# Fitting a nanobody to a lysine-rich strand and helix

A surface lined with lysines and amides is awkward to bind, because its side chains are flexible and already well served by water. The site here, on a YbaB/EbfC family nucleoid-associated protein from Chloroflexota, was of that kind, with a strand edge and a neighbouring helix offering some firmer footing. All structures and binding effects described here were computed, not measured.

Target sequence: MNPKNLKNVFQMRNQMKQIQKKLKQTTVTQNNKSDTISVTVDGTFKIKEIKLNIENPDSKLIKNLENDLTETINKAIEKSQKNANAQLGSISNLLGM

Starting nanobody: DVQLVESGGGLVQPGGSLRLSCAASGRSISLMGMGWFRQAPGKAREFVVAIMTDGTTYDAVSLEGRFTISRDNAKNTVYLQINSLRPEDTAVYYCASDLAQITNGYLNPDFFDYWGQGTLVTVSS

A model of the two together, with the target as the first chain:
Amino acid sequence: MNPKNLKNVFQMRNQMKQIQKKLKQTTVTQNNKSDTISVTVDGTFKIKEIKLNIENPDSKLIKNLENDLTETINKAIEKSQKNANAQLGSISNLLGM
Amino acid sequence: DVQLVESGGGLVQPGGSLRLSCAASGRSISLMGMGWFRQAPGKAREFVVAIMTDGTTYDAVSLEGRFTISRDNAKNTVYLQINSLRPEDTAVYYCASDLAQITNGYLNPDFFDYWGQGTLVTVSS
Repeated sequence: MNPKNLKNVFQMRNQMKQIQKKLKQTTVTQNNKSDTISVTVDGTFKIKEIKLNIENPDSKLIKNLENDLTETINKAIEKSQKNANAQLGSISNLLGM
Repeated sequence: DVQLVESGGGLVQPGGSLRLSCAASGRSISLMGMGWFRQAPGKAREFVVAIMTDGTTYDAVSLEGRFTISRDNAKNTVYLQINSLRPEDTAVYYCASDLAQITNGYLNPDFFDYWGQGTLVTVSS
């Protein structure tokens, strides 16, 4: 391996470590419209927490809860993806790509 | 369910000041991140200022502190105070709100869930 290529591999590895650290430290907490669901994901798309705040539920509320939870999780992941793409775009500029 | 209505735009002189309003309905502004964006003709929509649910504010550094966000929870309304107006401030100003909180991230238009129709600010001599 050419010495310049080896140096570039070390630099890319260090940049990947910093990207992973930043993404793990980024969180998105998404609420649904009724404030009965809160979903937190990190920048690596790992679900960190789901909180339900439901008092005196009826059967209609419970049936709608599954749909609301699905939508809330998908929104949290979508926003986390958008933030990760922006962070990756910043790293691409740094690497001269 | 969440609706945002901007008002207060118009024609103003350079060096003047203007206050825009954004009346929210459907959800309390104390439970939402609120922000202002603007879009000049032929340009991308850009971030101006935002206020988080905890009251923390963020502004675009390039705007040199001339733009201030505030809120009145009793009226469910956020305001944008624009000072020392310049011709380059001519744009459609949009109010936006967000049901999410982001930590160690950044603000862009794709993060906000609800948008107003915009109000035009024209700065001319």

Numbering runs sequentially along each chain, with no antibody scheme. In the starting model, the binder's CDR3 paired its L99, Q101 and T103 backbone with the target strand at N31, T29 and T27. Binder I102 and F111 lay between that strand and the helix, while D98 and D113 formed salt bridges with target K79. From CDR1, binder R27 reached target D35.

Each step made one or more swaps in the parent, the best design up to that point, and was judged against it.

## 1. G105->S

Once G105->S was made, the predicted interaction with the target was severely undermined. The CDR3 glycine had only grazed target T26 and N83, yet with serine no reliable pose emerged. Glycine can adopt backbone angles that other residues resist, so the loop may have needed that freedom, or simply lacked room. The parent was kept.

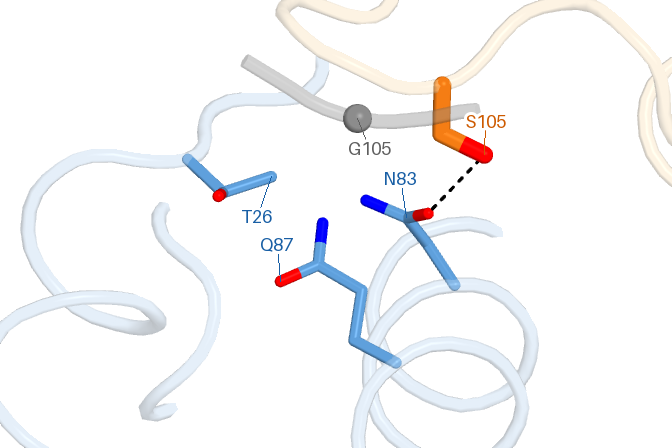
G105->S near target T26, N83 and Q87, with the old side chain gray, the new one orange and target residues blue. Only one of the repeated predictions is pictured each time, with dashes for its possible hydrogen bonds; the text goes by what most predictions agree on, which may be fewer bonds.

## 2. N108->T

N108->T came out as strongly affinity-enhancing in the prediction. Neither residue made a lasting contact with the target from this CDR3 position, so the contacts did not explain the gain. Threonine's branched side chain may have favored a loop shape suited to the site. This design became the parent.

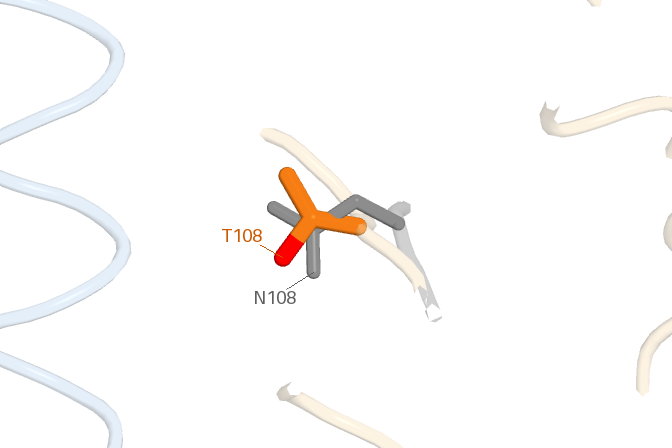
N108->T, with no target residue close enough to be drawn.

## 3. A100->F

The predicted effect of A100->F was much weaker binding. The alanine, in the strand-pairing stretch of CDR3, had rested against target Q30 and K79, and the phenylalanine variant could not be placed with confidence. A ring was probably too much for a spot so close to both strand and helix. Alanine stayed.

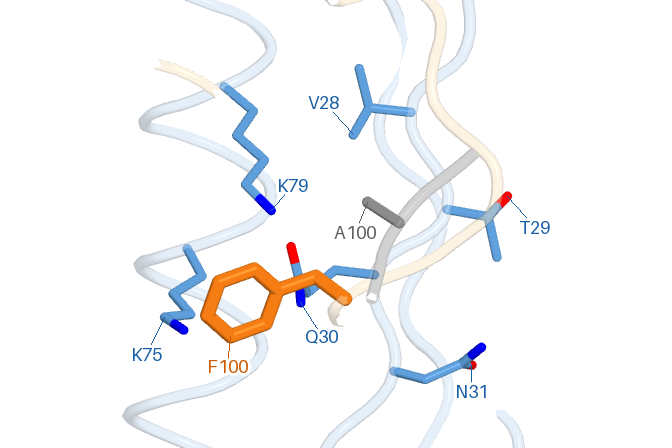
A100->F laid onto the parent's pose, among target V28, T29, Q30, N31, K75 and K79.

## 4. Y106->F

With Y106->F, the modelled interaction was preserved at about the parent's level. The CDR3 tyrosine had lain on the target helix at A86 and Q87, its backbone hydrogen-bonded to N83. Phenylalanine kept all of this and also touched S90. The hydroxyl therefore seemed dispensable, but removing it earned nothing and the swap was not adopted.

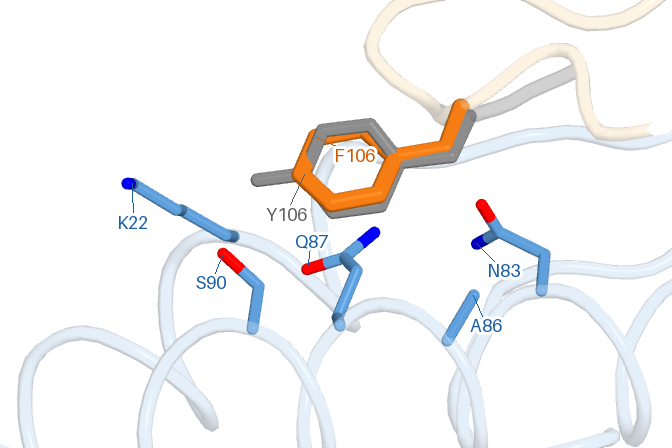
Y106->F beside target N83, A86, Q87 and S90.

## 5. G105->I

The prediction marked G105->I as strongly affinity-reducing. Where glycine had brushed target T26, N83 and Q87, isoleucine left the complex without a credible pose. A small polar residue and a larger greasy one had now fared alike, which suggested that the trouble lay in having a side chain at all. Glycine was retained.

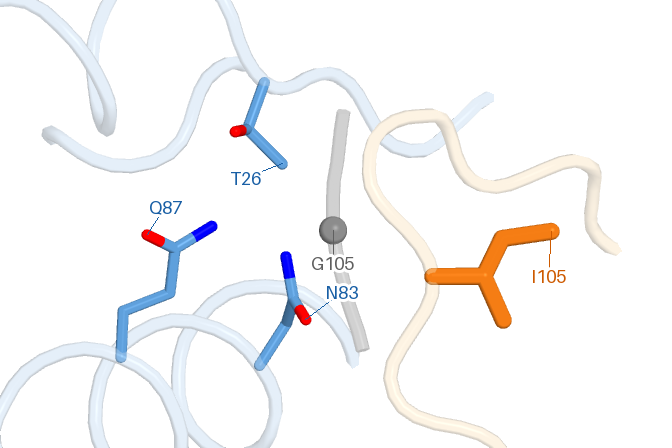
G105->I near target T26, N83 and Q87.

## 6. A100->G

A100->G was expected to make binding weaker. Alanine's packing against target Q30 and K79 gave way to glancing contact with T29, Q30 and N31. Binder L99 gained a backbone hydrogen bond to target N31, and Y106 a hydrogen bond to target S90, but these did not compensate. The methyl group probably filled a small space and steadied the backbone, so the parent stood.

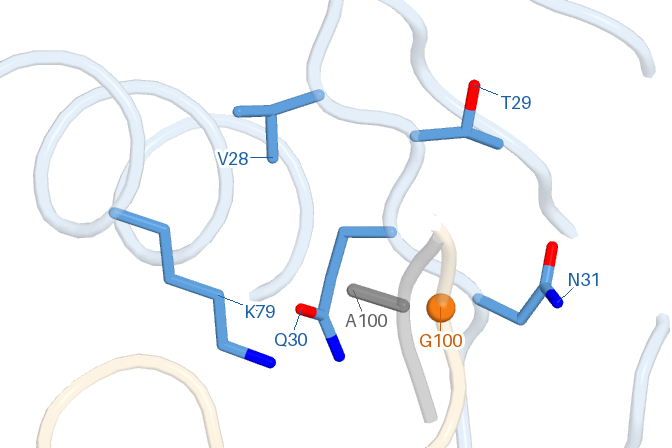
A100->G with target V28, T29, Q30, N31 and K79.

## 7. I102->F

After I102->F, the computed interaction was badly undermined. The CDR3 isoleucine had nestled against target T26, V28 and N83, in one of the site's few partly hydrophobic patches. Phenylalanine yielded no dependable pose. Its long, rigid ring presumably did not fit where a compact aliphatic group had, and the swap was discarded.

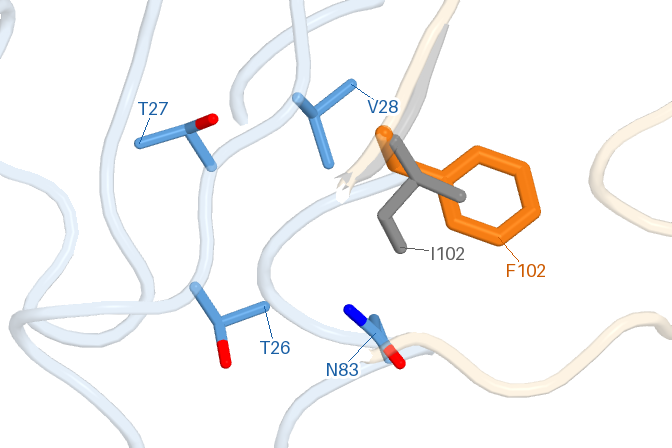
I102->F beside target T26, T27, V28 and N83.

## 8. T53->R

T53->R registered as affinity-enhancing in the model. The CDR2 threonine had made no persistent contact, whereas arginine reached far enough to form a salt bridge with target D35, an acidic residue in an otherwise basic site. That pairing may have contributed, although exposed salt bridges often repay little of the cost of shedding water. The swap was carried forward.

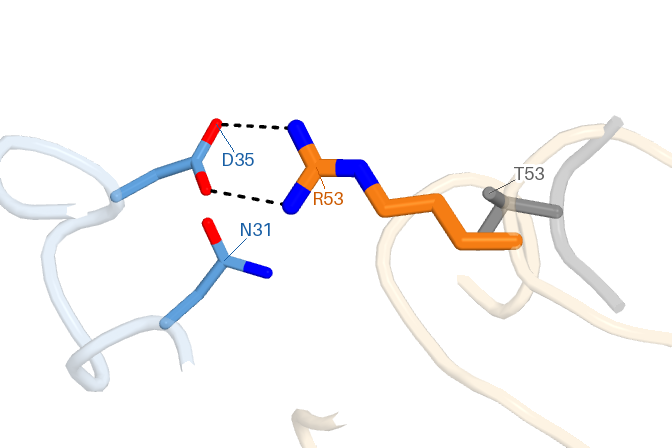
T53->R with target N31 and D35.

## 9. I102->L

The computed effect of I102->L was binding neither stronger nor weaker. Leucine kept the contact with target N83 but gave up isoleucine's packing on T26 and V28, and binder A100 lost its contact with target K79. Set beside phenylalanine, this suggested that size and aliphatic character mattered more here than the exact contacts. Isoleucine remained in the parent.

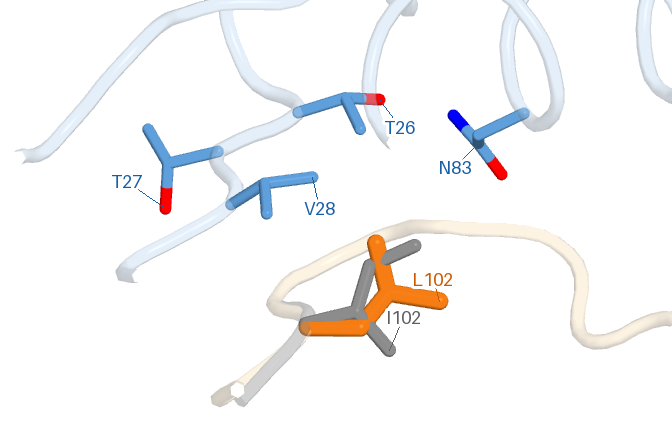
I102->L beside target T26, T27, V28 and N83.

## 10. G33->S + P109->A + F111->W

Once G33->S + P109->A + F111->W were made, the predicted interaction was strengthened. Binder positions 33, in CDR1, and 109, in CDR3, had no stable target contact before or after. F111 had packed against target V28 and K79, with its backbone hydrogen-bonded to K79. Tryptophan let go of V28, kept the K79 contacts and added a hydrogen bond to that lysine's backbone, something an indole NH can do and a phenyl ring cannot.

Meanwhile, binder L99 lost its backbone pairing with target N31, and A100 its packing on target K79. The tryptophan offered the most visible explanation, but no swap was tested alone, so the credit could not be divided. All three entered the parent.

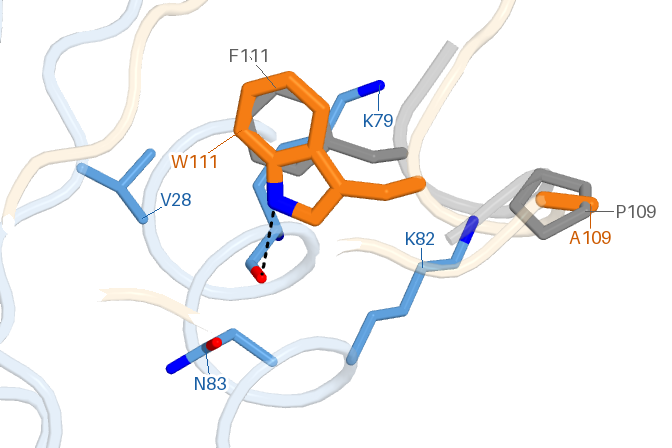
F111->W and P109->A, with target V28, K79, K82 and N83.

## 11. A100->W

The computed verdict on A100->W was strongly affinity-reducing. Alanine had been touching target Q30, and tryptophan reached K79 as well. Binder L99 regained its pairing with target N31, and W111 picked up packing on target K82 and N83.

However, W111 lost its hydrogen bond to the target K79 backbone, Y106 left target S90, and D113 lost a salt bridge with target K75. The bulky ring seemed to have been accommodated at its neighbours' expense. Alanine stayed, having outperformed both smaller and larger replacements.

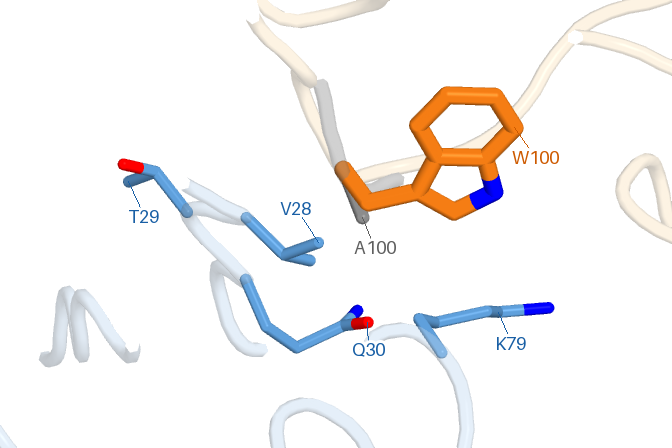
A100->W with target V28, T29, Q30 and K79.

## 12. Y106->R

Y106->R was predicted to leave binding about where it was. Arginine retained tyrosine's backbone hydrogen bond to target N83 and its packing on A86 and S90, and added Q87. Its aliphatic stem could apparently lie along the helix much as the ring had, even with a positive charge at its tip. The parent was unchanged.

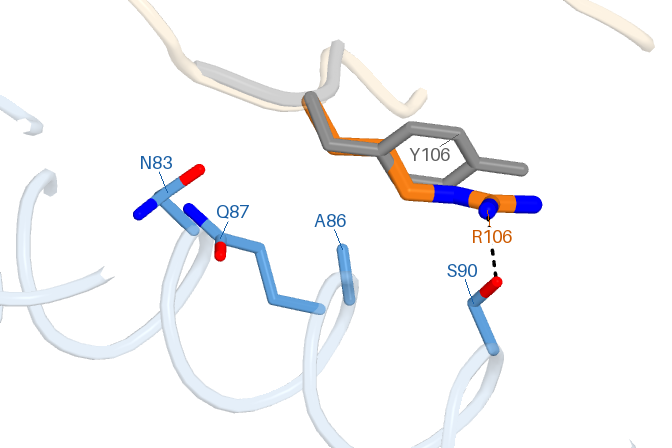
Y106->R beside target N83, A86, Q87 and S90.

## 13. L99->M + G105->Y + F112->N

With L99->M + G105->Y + F112->N, all in CDR3, the modelled interaction was greatly undermined. Methionine kept leucine's packing on target K33 and restored the backbone pairing with N31. Y105 and N112 made no lasting contact, where their predecessors had skimmed the target near N83 and K79, respectively.

Binder T103 gained a hydrogen bond to target T27, and W111 packing on target K82. But I102 and N104 both lost hold of target T26, and binder R27 lost its salt bridge with target D35. The earlier swaps at 105 made the tyrosine a natural suspect, though the other two could not be cleared. None was kept.

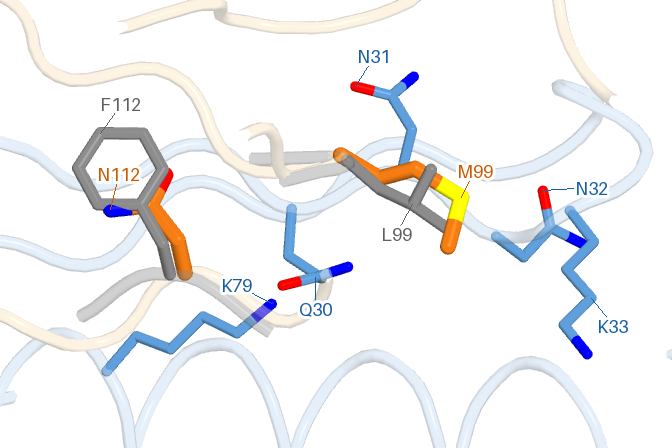
L99->M and F112->N, with target Q30, N31, N32, K33 and K79.

## 14. Y114->N

Y114->N was affinity-neutral in the prediction. This tyrosine at the end of CDR3 had only brushed target K33, and asparagine made no sustained contact. Losing so marginal a contact apparently cost little, and the parent kept its tyrosine.

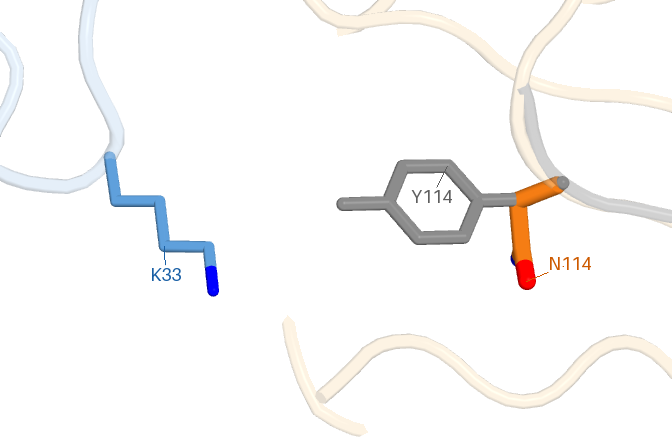
Y114->N near target K33.

## 15. D98->I + Y106->K + W111->R

D98->I + Y106->K + W111->R were predicted to give far weaker binding. In the parent, D98 had formed a salt bridge with target K79, W111 had packed and hydrogen-bonded against the same lysine, and Y106 had lain farther along the helix. The variant had no trustworthy pose.

Removing an acid and adding two bases opposite a lysine-rich helix plausibly turned attraction into repulsion. Since arginine had been tolerated at 106, the swaps around K79 were the likelier cause, but neither was isolated. The set was dropped.

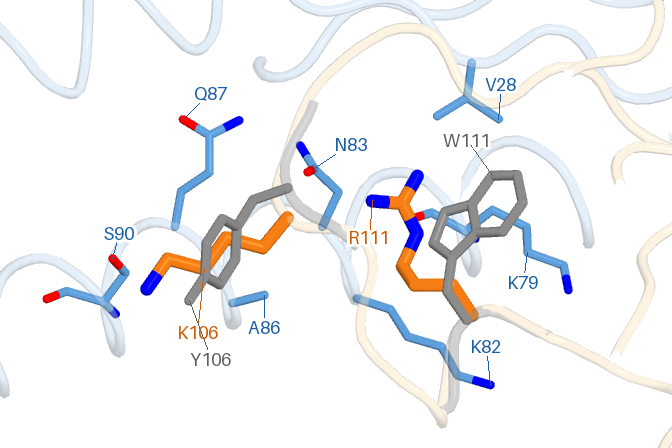
W111->R and Y106->K laid onto the parent's pose, with target V28, K79, K82, N83, A86, Q87 and S90.

## 16. Y106->H

Once Y106->H was made, the predicted interaction was essentially preserved. Histidine kept the backbone hydrogen bond to target N83 and the packing on A86, but no longer reached S90. Those retained contacts were common to tyrosine, phenylalanine, arginine and histidine, and were probably most of what the position supplied. Tyrosine stayed.

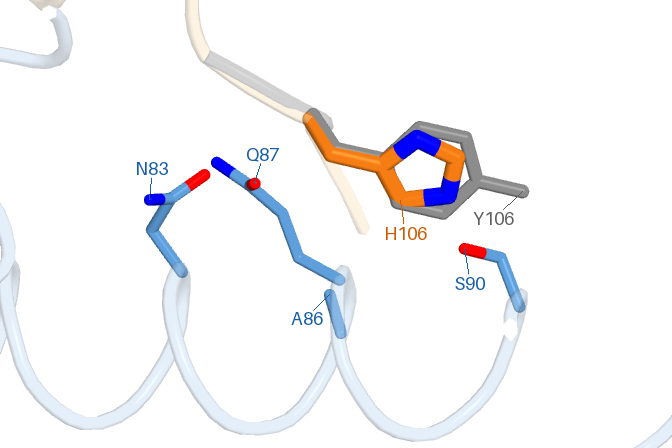
Y106->H beside target N83, A86, Q87 and S90.

## 17. R53->S

The model rated R53->S as affinity-neutral. Serine gave up both arginine's salt bridge with target D35 and its packing on N31, while binder T103 gained hydrogen bonds to target T27, including its backbone. Those may have offset the loss, or the gain in step 8 may have owed something to removing threonine. Either way, the salt bridge was not essential in this parent, which nonetheless kept its arginine.

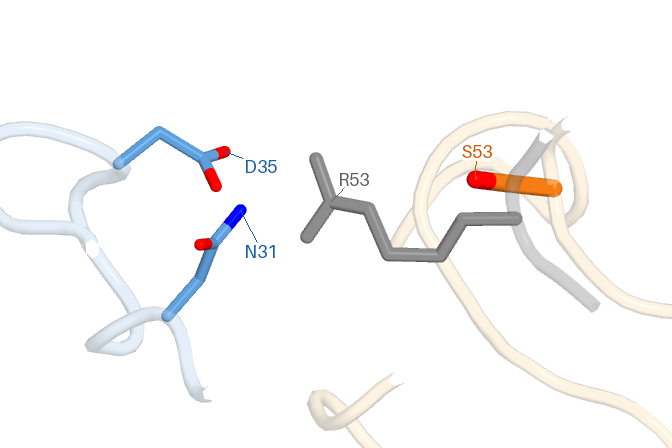
R53->S with target N31 and D35.

## 18. R27->S + T103->H + D110->E

Together, R27->S + T103->H + D110->E were expected to make binding neither stronger nor weaker. In CDR1, serine abandoned arginine's salt bridge with target D35 and its hydrogen bond to the K33 backbone. In CDR3, histidine preserved the backbone pairing with target T27, and glutamate kept the backbone hydrogen bond to target K82 while losing the packing there. Binder Y106 also slipped off target S90.

The surviving main-chain bonds may explain the tolerance, though opposing effects could have cancelled. The swaps were not carried forward.

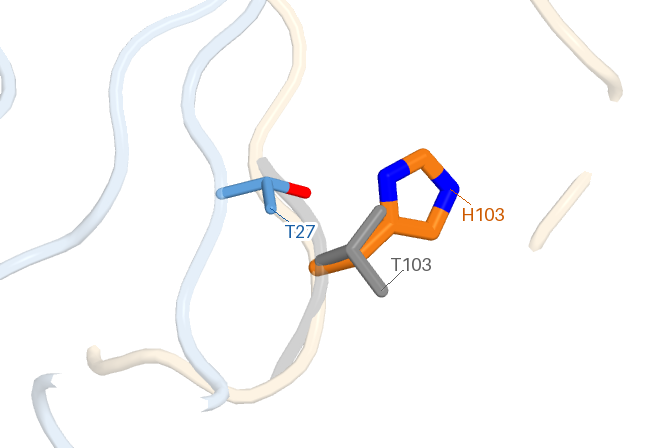
T103->H beside target T27.

## The resulting design

The best design was the one from step 10, carrying G33->S + T53->R + N108->T + P109->A + F111->W. It was predicted to bind far better than the starting nanobody, with a confidently modelled interface.

Final sequence: DVQLVESGGGLVQPGGSLRLSCAASGRSISLMSMGWFRQAPGKAREFVVAIMRDGTTYDAVSLEGRFTISRDNAKNTVYLQINSLRPEDTAVYYCASDLAQITNGYLTADWFDYWGQGTLVTVSS

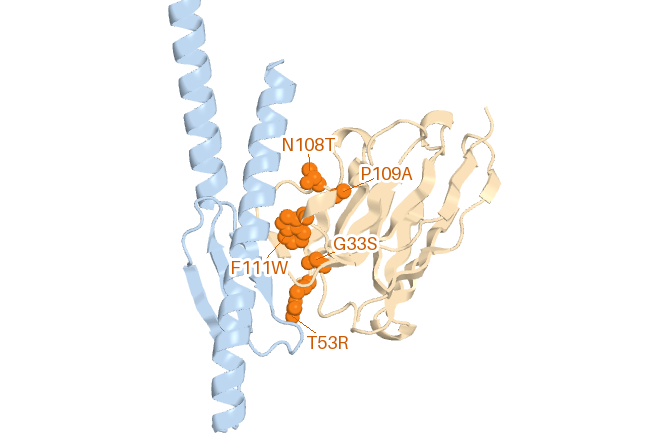
The whole final complex, with the target pale blue, the binder pale orange and side chains that differ from the start as orange spheres.

## What this target wants

The predictions favored a CDR3 that pairs its backbone with the target strand, binder Q101 with T29 and T103 with T27, while N104 holds target Q25 and T26. Fit along this stretch was exacting: alanine at 100, isoleucine or leucine at 102, and glycine at 105. Aromatic rings at 100 or 102, glycine at 100, and any side chain tried at 105 are the things to avoid.

Against the helix, the favored design set D98 and D113 opposite target K79, with D113 also reaching K75, and laid W111 along K79. Support for these choices came from contacts and combined swaps, and making this region more basic looked risky. Binder position 106 accepted varied, fairly large side chains, its backbone holding target N83, while the individual arginine bridges to target D35 appeared negotiable.

Finally, the predictions strongly favored threonine over asparagine at binder position 108, which made no steady contact at all. Residues that may shape the loop deserve as much attention as those that touch the target.